The binder covers a helical face of its target, a SnoaL-like domain-containing protein from Actinomycetes. Small nonpolar patches lie here among charged side chains, many of them arginines. The binder is a 67-residue minibinder that lays its first two helices against this face.

Target sequence: MRSTHLSRKAVATLVAAATVGAVAGFTPAATASAPSHGGATADARHTSPVTQERNKRVAVHVLKRLFEHGDLSAADRHIRPDYIQHNPNAADGTEALKDFVRFETARYPDLTYNVKRVLAQGNMVIVHGNVINEPGTRGVALVDMFRFDPKSGMIAEHWDILQDVPASTVNGNDMFGTVSHPRTNQPGPRWLTPFSQKVATKYFDTLLVDKNPDAVRYLAPEYYQHNPTIPNGSAGLREQFTSFFQQFPNLIVERKRVIAEGDMVAIHAHYRLSPEDRGQSVVDIFRVGRNGKIVEHWDVLQDVPATSANDNTMF

Starting binder: MTLSELDDALIDAFDKTKDPEDKKRLARAMELLSNVTWYPGEKNTSPEAILVFEFAKNVAREVLRKL

Modelled complex:
């Protein structure tokens, strides 16, 4: 019953199920090929923190109006008709989005989109949430990423990552909460952003891009984990990553974009175990402590399918 | 007023006003509101949440009235 709530089940009805194939469509090559430390912020560096707060509010409002209430007019108000979709199970544009929303809300009239944290940087917003299709189920872990057009204030581009929430974890945490800051899931003050971004991207690049397990030195000893398969703490991680890189010496991790705010840093990347692997779309979210150590981590992972309903990649 | 109606009013006020001080007040209201409203599975009825909701509502009304 639980696994039948995945958006894949809804997409399979709209698109041929379980498709596998090479994605040959034109991607926005600049964003796909540029492991930039600032993500897609080059043209958006003039988006003020004031506008970033508005963009966060729009992103959450639109998600809830569409999926909790079936209010299709929210798409017309806030999403460009020609917006670019990176979810492989949906086409570009608001007409495809409205069809998907009609399908989802008809199947799941009690769906809730439970927002956990929202980060904004430049013209980008990332929403980390738990979609519960039917009350009493565990639902799906989601990341929704949006690029806003700074001229119109409308959503111009969307990526997502969806992962089933498992019944249990090895760390005893859920995928969504916070242990390091039990009073708030939201990022700290924006003046921390350059520091946090530098720490988290240095950790990520050293560990995963360069395959150097010495990067574990950036983690706090009490490092809190929300990936269901990874224990809390940094003890033993050096050996575990050393073994992992020996097992997968051809691992390729390509950073696609970074969205950092305050003490939190979200990194969107393409993970492949070898050049032949289609791999996974992954967002890692880190919280950086004041001592310059990473104290908490969440992620959402989704396999890259062989085919897509659009001409874009998941990136 | 529901949260969804408040969101509409805040966003509309923000997008229409040309006054940068009003944009700052609206953004502050949105930030405060996010800290009390993004909690899943539980309505936040704390005194803080009630005050933030009323504050955000008043800011939206004041800005929209000027337009």

All structures and outcomes here are computed, and none has been tested in the laboratory. Each design changes the binder and is compared with the template, the best design up to that point.

## Design 1: F14E

F14E sharply reduces predicted binding. In the template, F14 of the first helix rests on target V50, T51 and R54. With glutamate there is no reliable pose, which suggests that a charge cannot replace the ring's nonpolar surface.

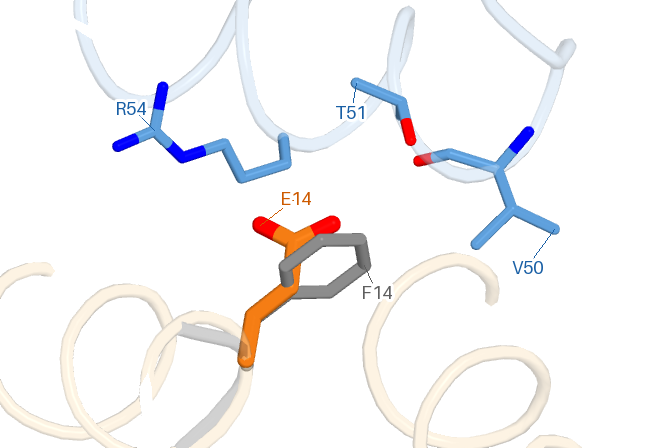
F14E overlaid on the template's pose, with the old side chain gray, the new one orange and target V50, T51 and R54 blue. In every panel, a dashed line is a polar contact in that particular model; the text follows the consensus of the predictions, so the two can differ.

## Design 2: S4Q and I11T

With S4Q and I11T, computed binding goes far down. S4 hydrogen-bonds to target R65 in the template, and I11 sits against target V58 and H61. The variant cannot be placed confidently. The smaller, more polar threonine may weaken the packing, but either change could be responsible.

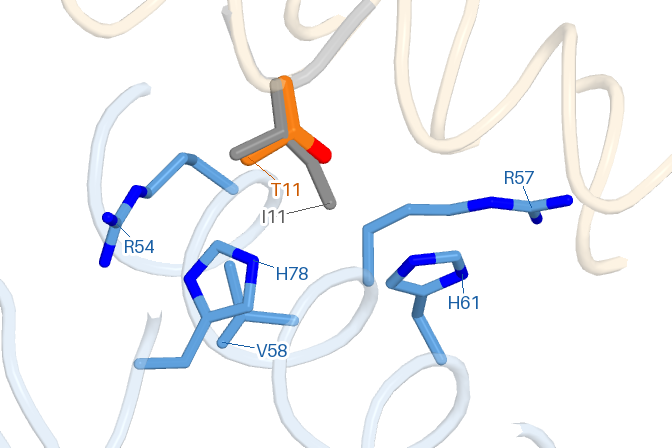
I11T overlaid on the template's pose, near target R54, R57, V58, H61 and H78.

## Design 3: N35T

N35T comes out ahead in the prediction. N35, in the second helix, only grazes target T184 and Q186, and threonine makes no lasting contact. Binder W38 gains packing against target K56, so the benefit may be indirect. This design becomes the template.

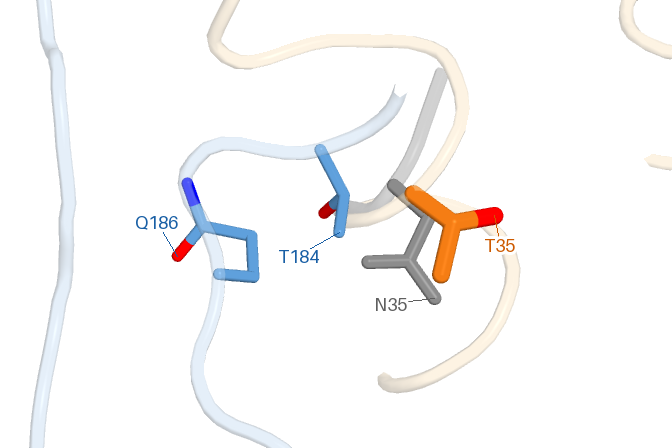
N35T with target T184 and Q186.

## Design 4: F14H

The predicted effect of F14H is negative. Histidine keeps the contact with target R54 but loses the one with V50. A smaller, more polar ring probably covers this patch less well.

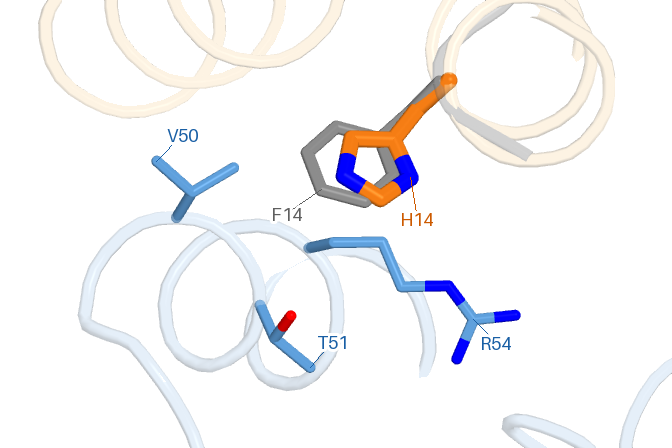
F14H with target V50, T51 and R54.

## Design 5: S34D

S34D lowers computed binding. The serine's hydrogen bond to target R57 becomes a salt bridge, but the new negative charge lies close to target E53. Binder W38 also loses contact with target K56 and R57. Repulsion and lost packing appear to outweigh the ion pair.

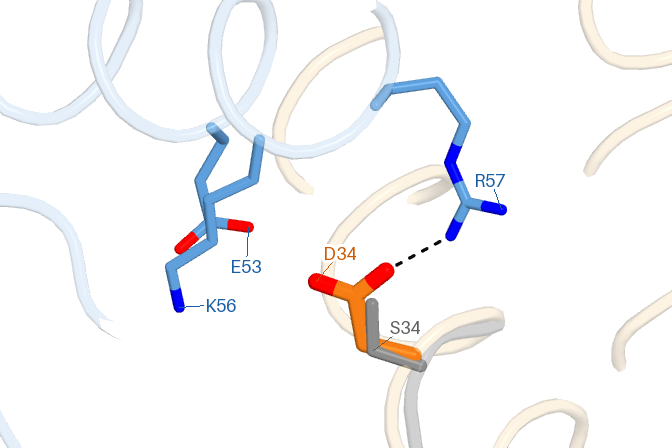
S34D with target E53, K56 and R57.

## Design 6: S4L and D7Q

Together, S4L and D7Q come out behind in the prediction. Leucine packs against target R65 and H69, with a backbone hydrogen bond to R65. Glutamine hydrogen-bonds to target H61 but gives up the aspartate's salt bridge to R57. The binder shifts: its D8 gains a salt bridge to target R65, while its L33 and W38 leave target R57. The weaker grip on R57 may explain the result.

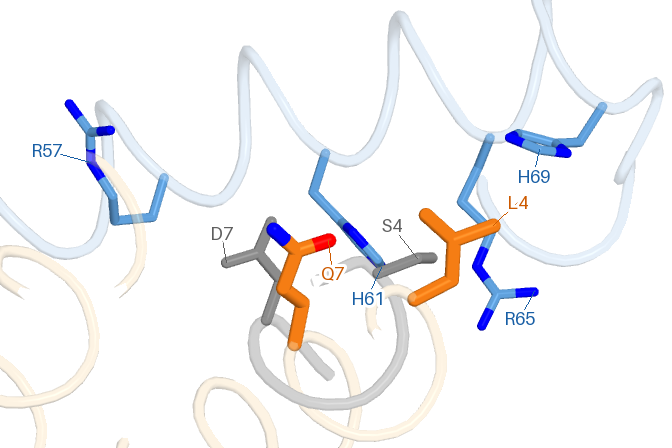
S4L and D7Q with target R57, H61, R65 and H69.

## Design 7: I11D

Predicted binding is greatly reduced by I11D. The isoleucine nestles among target R57, V58 and H61, whereas aspartate yields no dependable pose. Burying a charge against valine is probably costly, even with an arginine nearby.

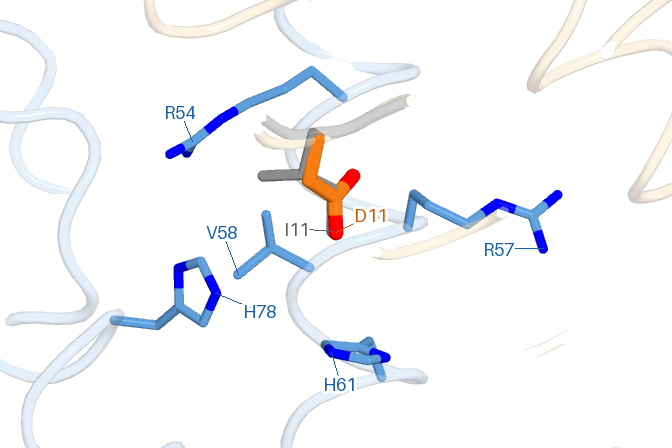
I11D overlaid on the template's pose, near target R54, R57, V58, H61 and H78.

## Design 8: W38L and L51A

W38L with L51A has a strongly negative predicted effect. W38 spans target K56, R57, V60, V115 and V118, and leucine holds none of these contacts. Position 51, in the third helix, has no lasting target contact in either form, though shrinking it could disturb the binder's own fold.

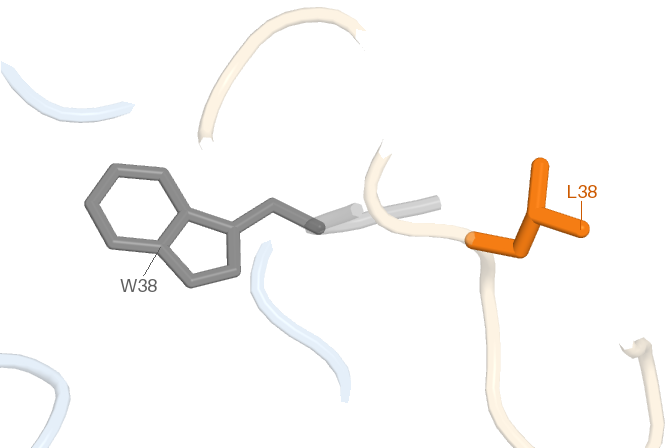
W38L, with the old binder overlaid on the new pose and no target residue close enough to draw.

## Design 9: R25K and W38F

Computed binding goes down with R25K and W38F. Neither side chain at position 25 engages the target steadily, and phenylalanine loses the tryptophan's contacts. That loss is the likelier cause, and an aromatic ring alone does not seem enough to hold the patch.

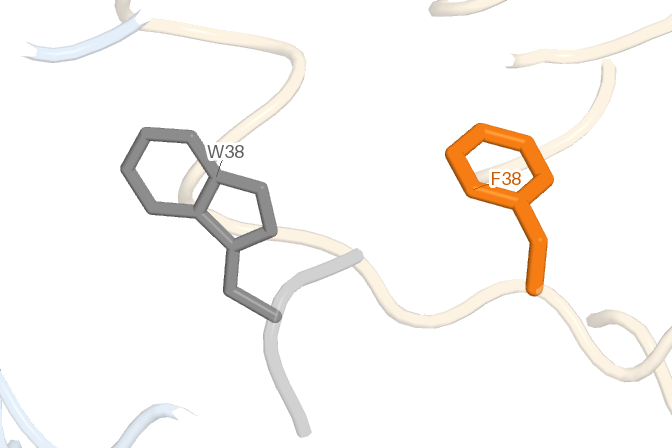
W38F, with the old binder overlaid on the new pose and no target residue within drawing range.

## Design 10: F14D

F14D falls far behind in the prediction. Aspartate forms a salt bridge with target R54, and binder W38 gains contact with target Q186, but the packing on target V50 is gone. All three replacements of F14 point to a need for a large nonpolar side chain.

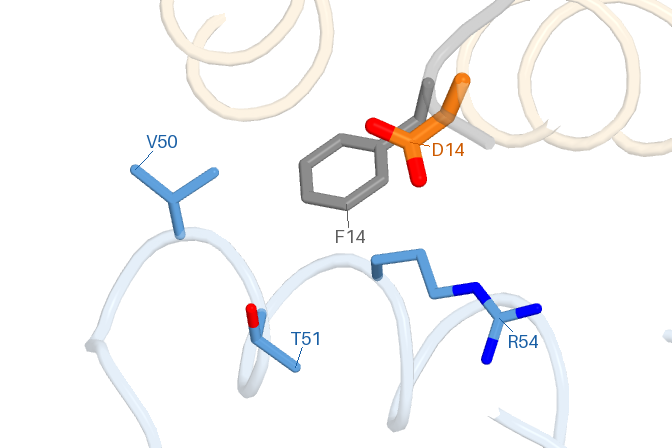
F14D with target V50, T51 and R54.

## Design 11: I11S and M30Q

Combining I11S and M30Q cuts predicted binding steeply. In the template, I11 covers target R57, V58 and H61, while M30 lies along target R54 and R57. No trustworthy pose emerges. Both changes make central nonpolar residues polar, and their effects cannot be separated.

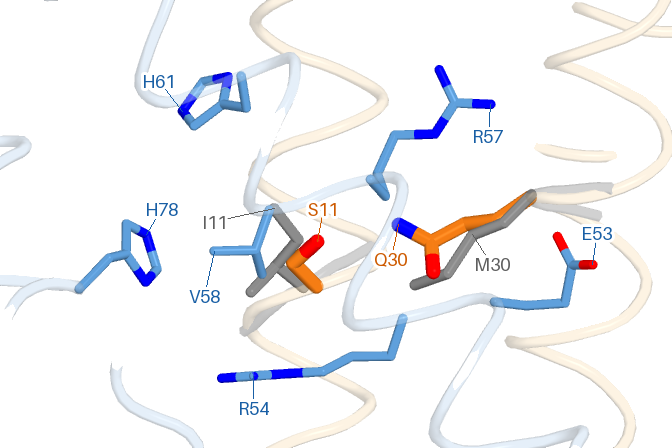
I11S and M30Q overlaid on the template's pose, near target E53, R54, R57, V58, H61 and H78.

## Design 12: M30F

For M30F, the predicted effect is large and negative. Phenylalanine still touches target R54 and R57 and adds E53, but the binder moves. Its S34 loses the hydrogen bond to target R57, and its W38 leaves target K56 and R57. The rigid ring seems to fit poorly where flexible methionine can adapt.

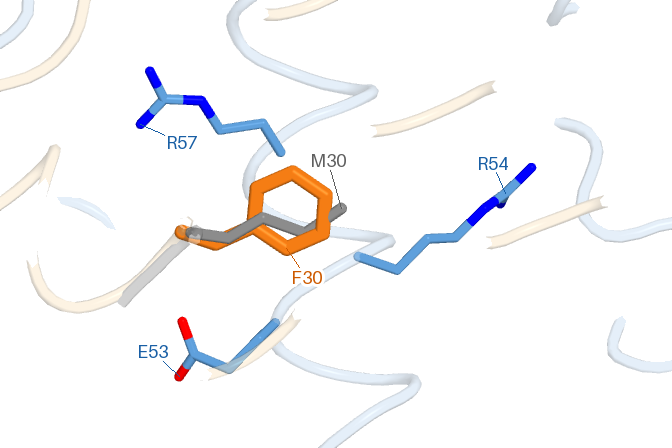
M30F with target E53, R54 and R57.

## Design 13: D15G and L33W

D15G and L33W send computed binding far down. The template's D15 forms a salt bridge with target R54, and its L33 leans on target R57. The variant's placement is uncertain. Glycine removes the charge and can loosen a helix, while tryptophan may crowd the interface, so either could be the cause.

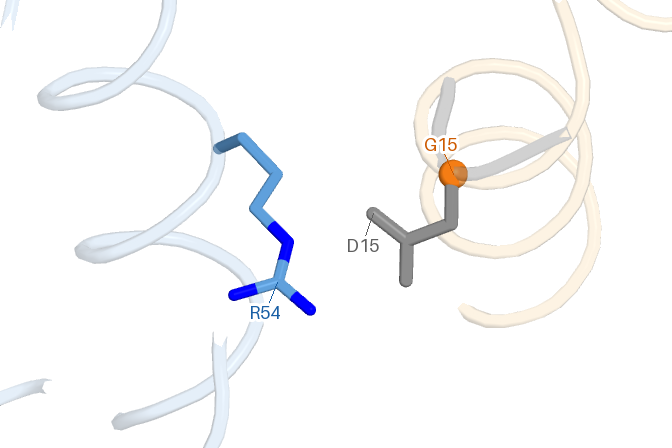
D15G overlaid on the template's pose, beside target R54.

## Design 14: Y39E

Predicted binding is improved by Y39E. Tyrosine, late in the second helix, simply rests on N185 in a target loop. Glutamate packs there too, and hydrogen-bonds to target T184 and the backbone of N185 and Q186. Binder W38 also gains contact with target Q186. A carboxylate suits exposed backbone NH groups, which likely explains the gain. Y39E joins the template.

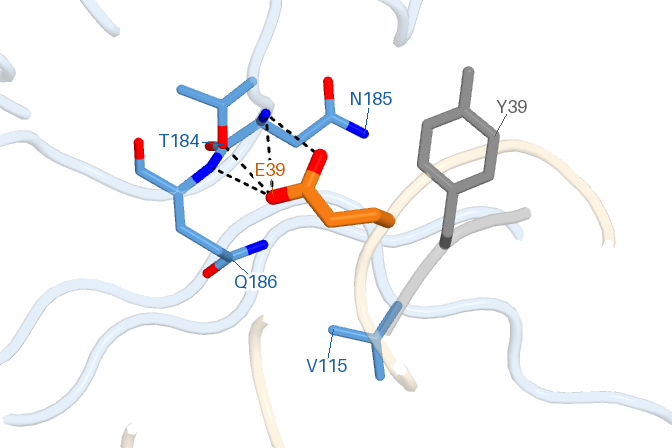
Y39E with target V115, T184, N185 and Q186.

## Design 15: W38I and P40F

The pair W38I and P40F comes out ahead in the prediction. Isoleucine trades the tryptophan's broad contacts for packing on target V115 and K116. P40 only brushes target N185, and phenylalanine makes no lasting contact. Binder E42 gains a salt bridge to target K64, albeit near target E68, while binder I11 and L33 lose contact with target R57.

Removing proline may free the backbone to position E42, but neither change is tested alone. Both enter the template.

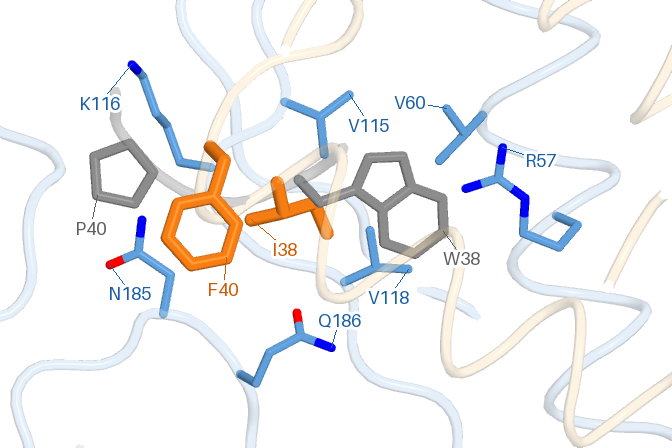
W38I and P40F with target R57, V60, V115, K116, V118, N185 and Q186.

## Design 16: D7E and M30F

D7E with M30F leaves predicted binding much reduced. Glutamate keeps the salt bridge to target R57 and adds a hydrogen bond to H61, and phenylalanine touches target R54 and R57 as methionine does. Yet the binder shifts, its I38 leaving target V115 and K116 as new contacts form elsewhere. M30F alone also displaces the binder, making it the likelier cause.

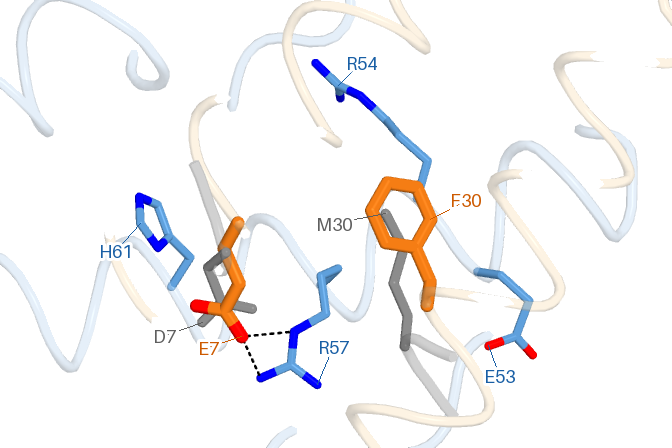
D7E and M30F, with the old binder overlaid on the new pose, near target E53, R54, R57 and H61.

## Design 17: A27I

With A27I, computed binding drops steeply. Alanine touches only target V50. Isoleucine also reaches E53 and R54, but binder M30 loses its packing on target R54. The extra bulk appears to crowd out a useful neighbor.

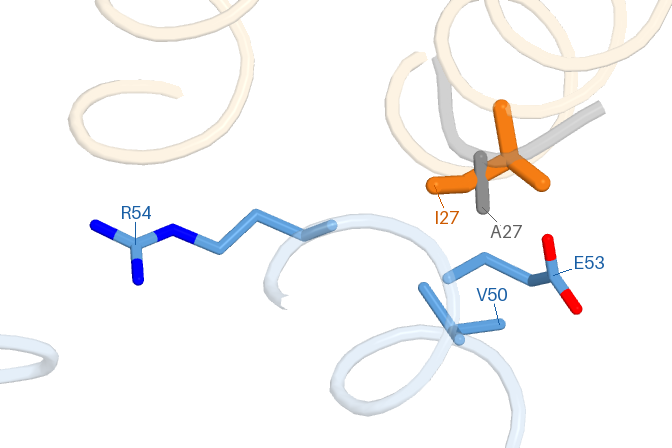
A27I with target V50, E53 and R54.

## What the target wants

The best design is design 15, which carries N35T, W38I, Y39E and P40F and is predicted to bind far better than the starting binder.

Final binder: MTLSELDDALIDAFDKTKDPEDKKRLARAMELLSTVTIEFGEKNTSPEAILVFEFAKNVAREVLRKL

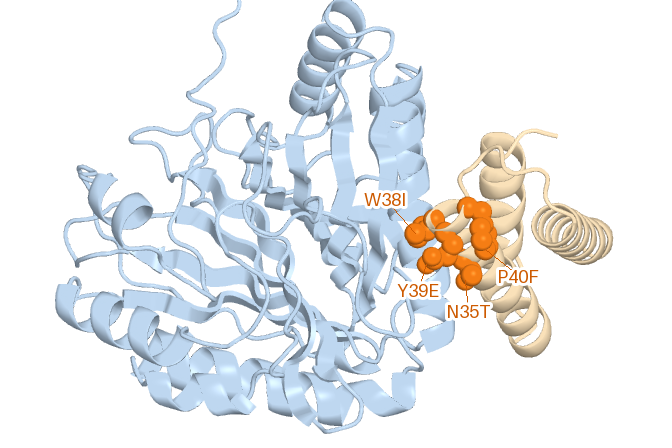
The final complex, with the target pale blue, the binder pale orange and the changed side chains as orange spheres.

The predictions favor a closely fitted nonpolar center on the binder: F14 over target V50 and R54, I11 against target V58 and H61, flexible M30 along target R54 and R57, and small A27 beside target V50.

Around it, the favored design keeps binder D7, D8 and D15 paired with target R57, R77 and R54, respectively, and neutral S4 and S34 hydrogen-bonded to target R65 and R57. Of these, only S34 is tested alone. At the end of the second helix, the predictions favor threonine at 35 and glutamate at 39 to grip the target's T184–Q186 loop. Isoleucine at 38, against target V115 and K116, is supported only alongside F40.

The predictions argue against acidic residues at binder positions 11 and 14, extra bulk at 27 and 30, and a negative charge at 34 beside target E53. On this arginine-rich surface, a new salt bridge is not expected to make up for lost packing.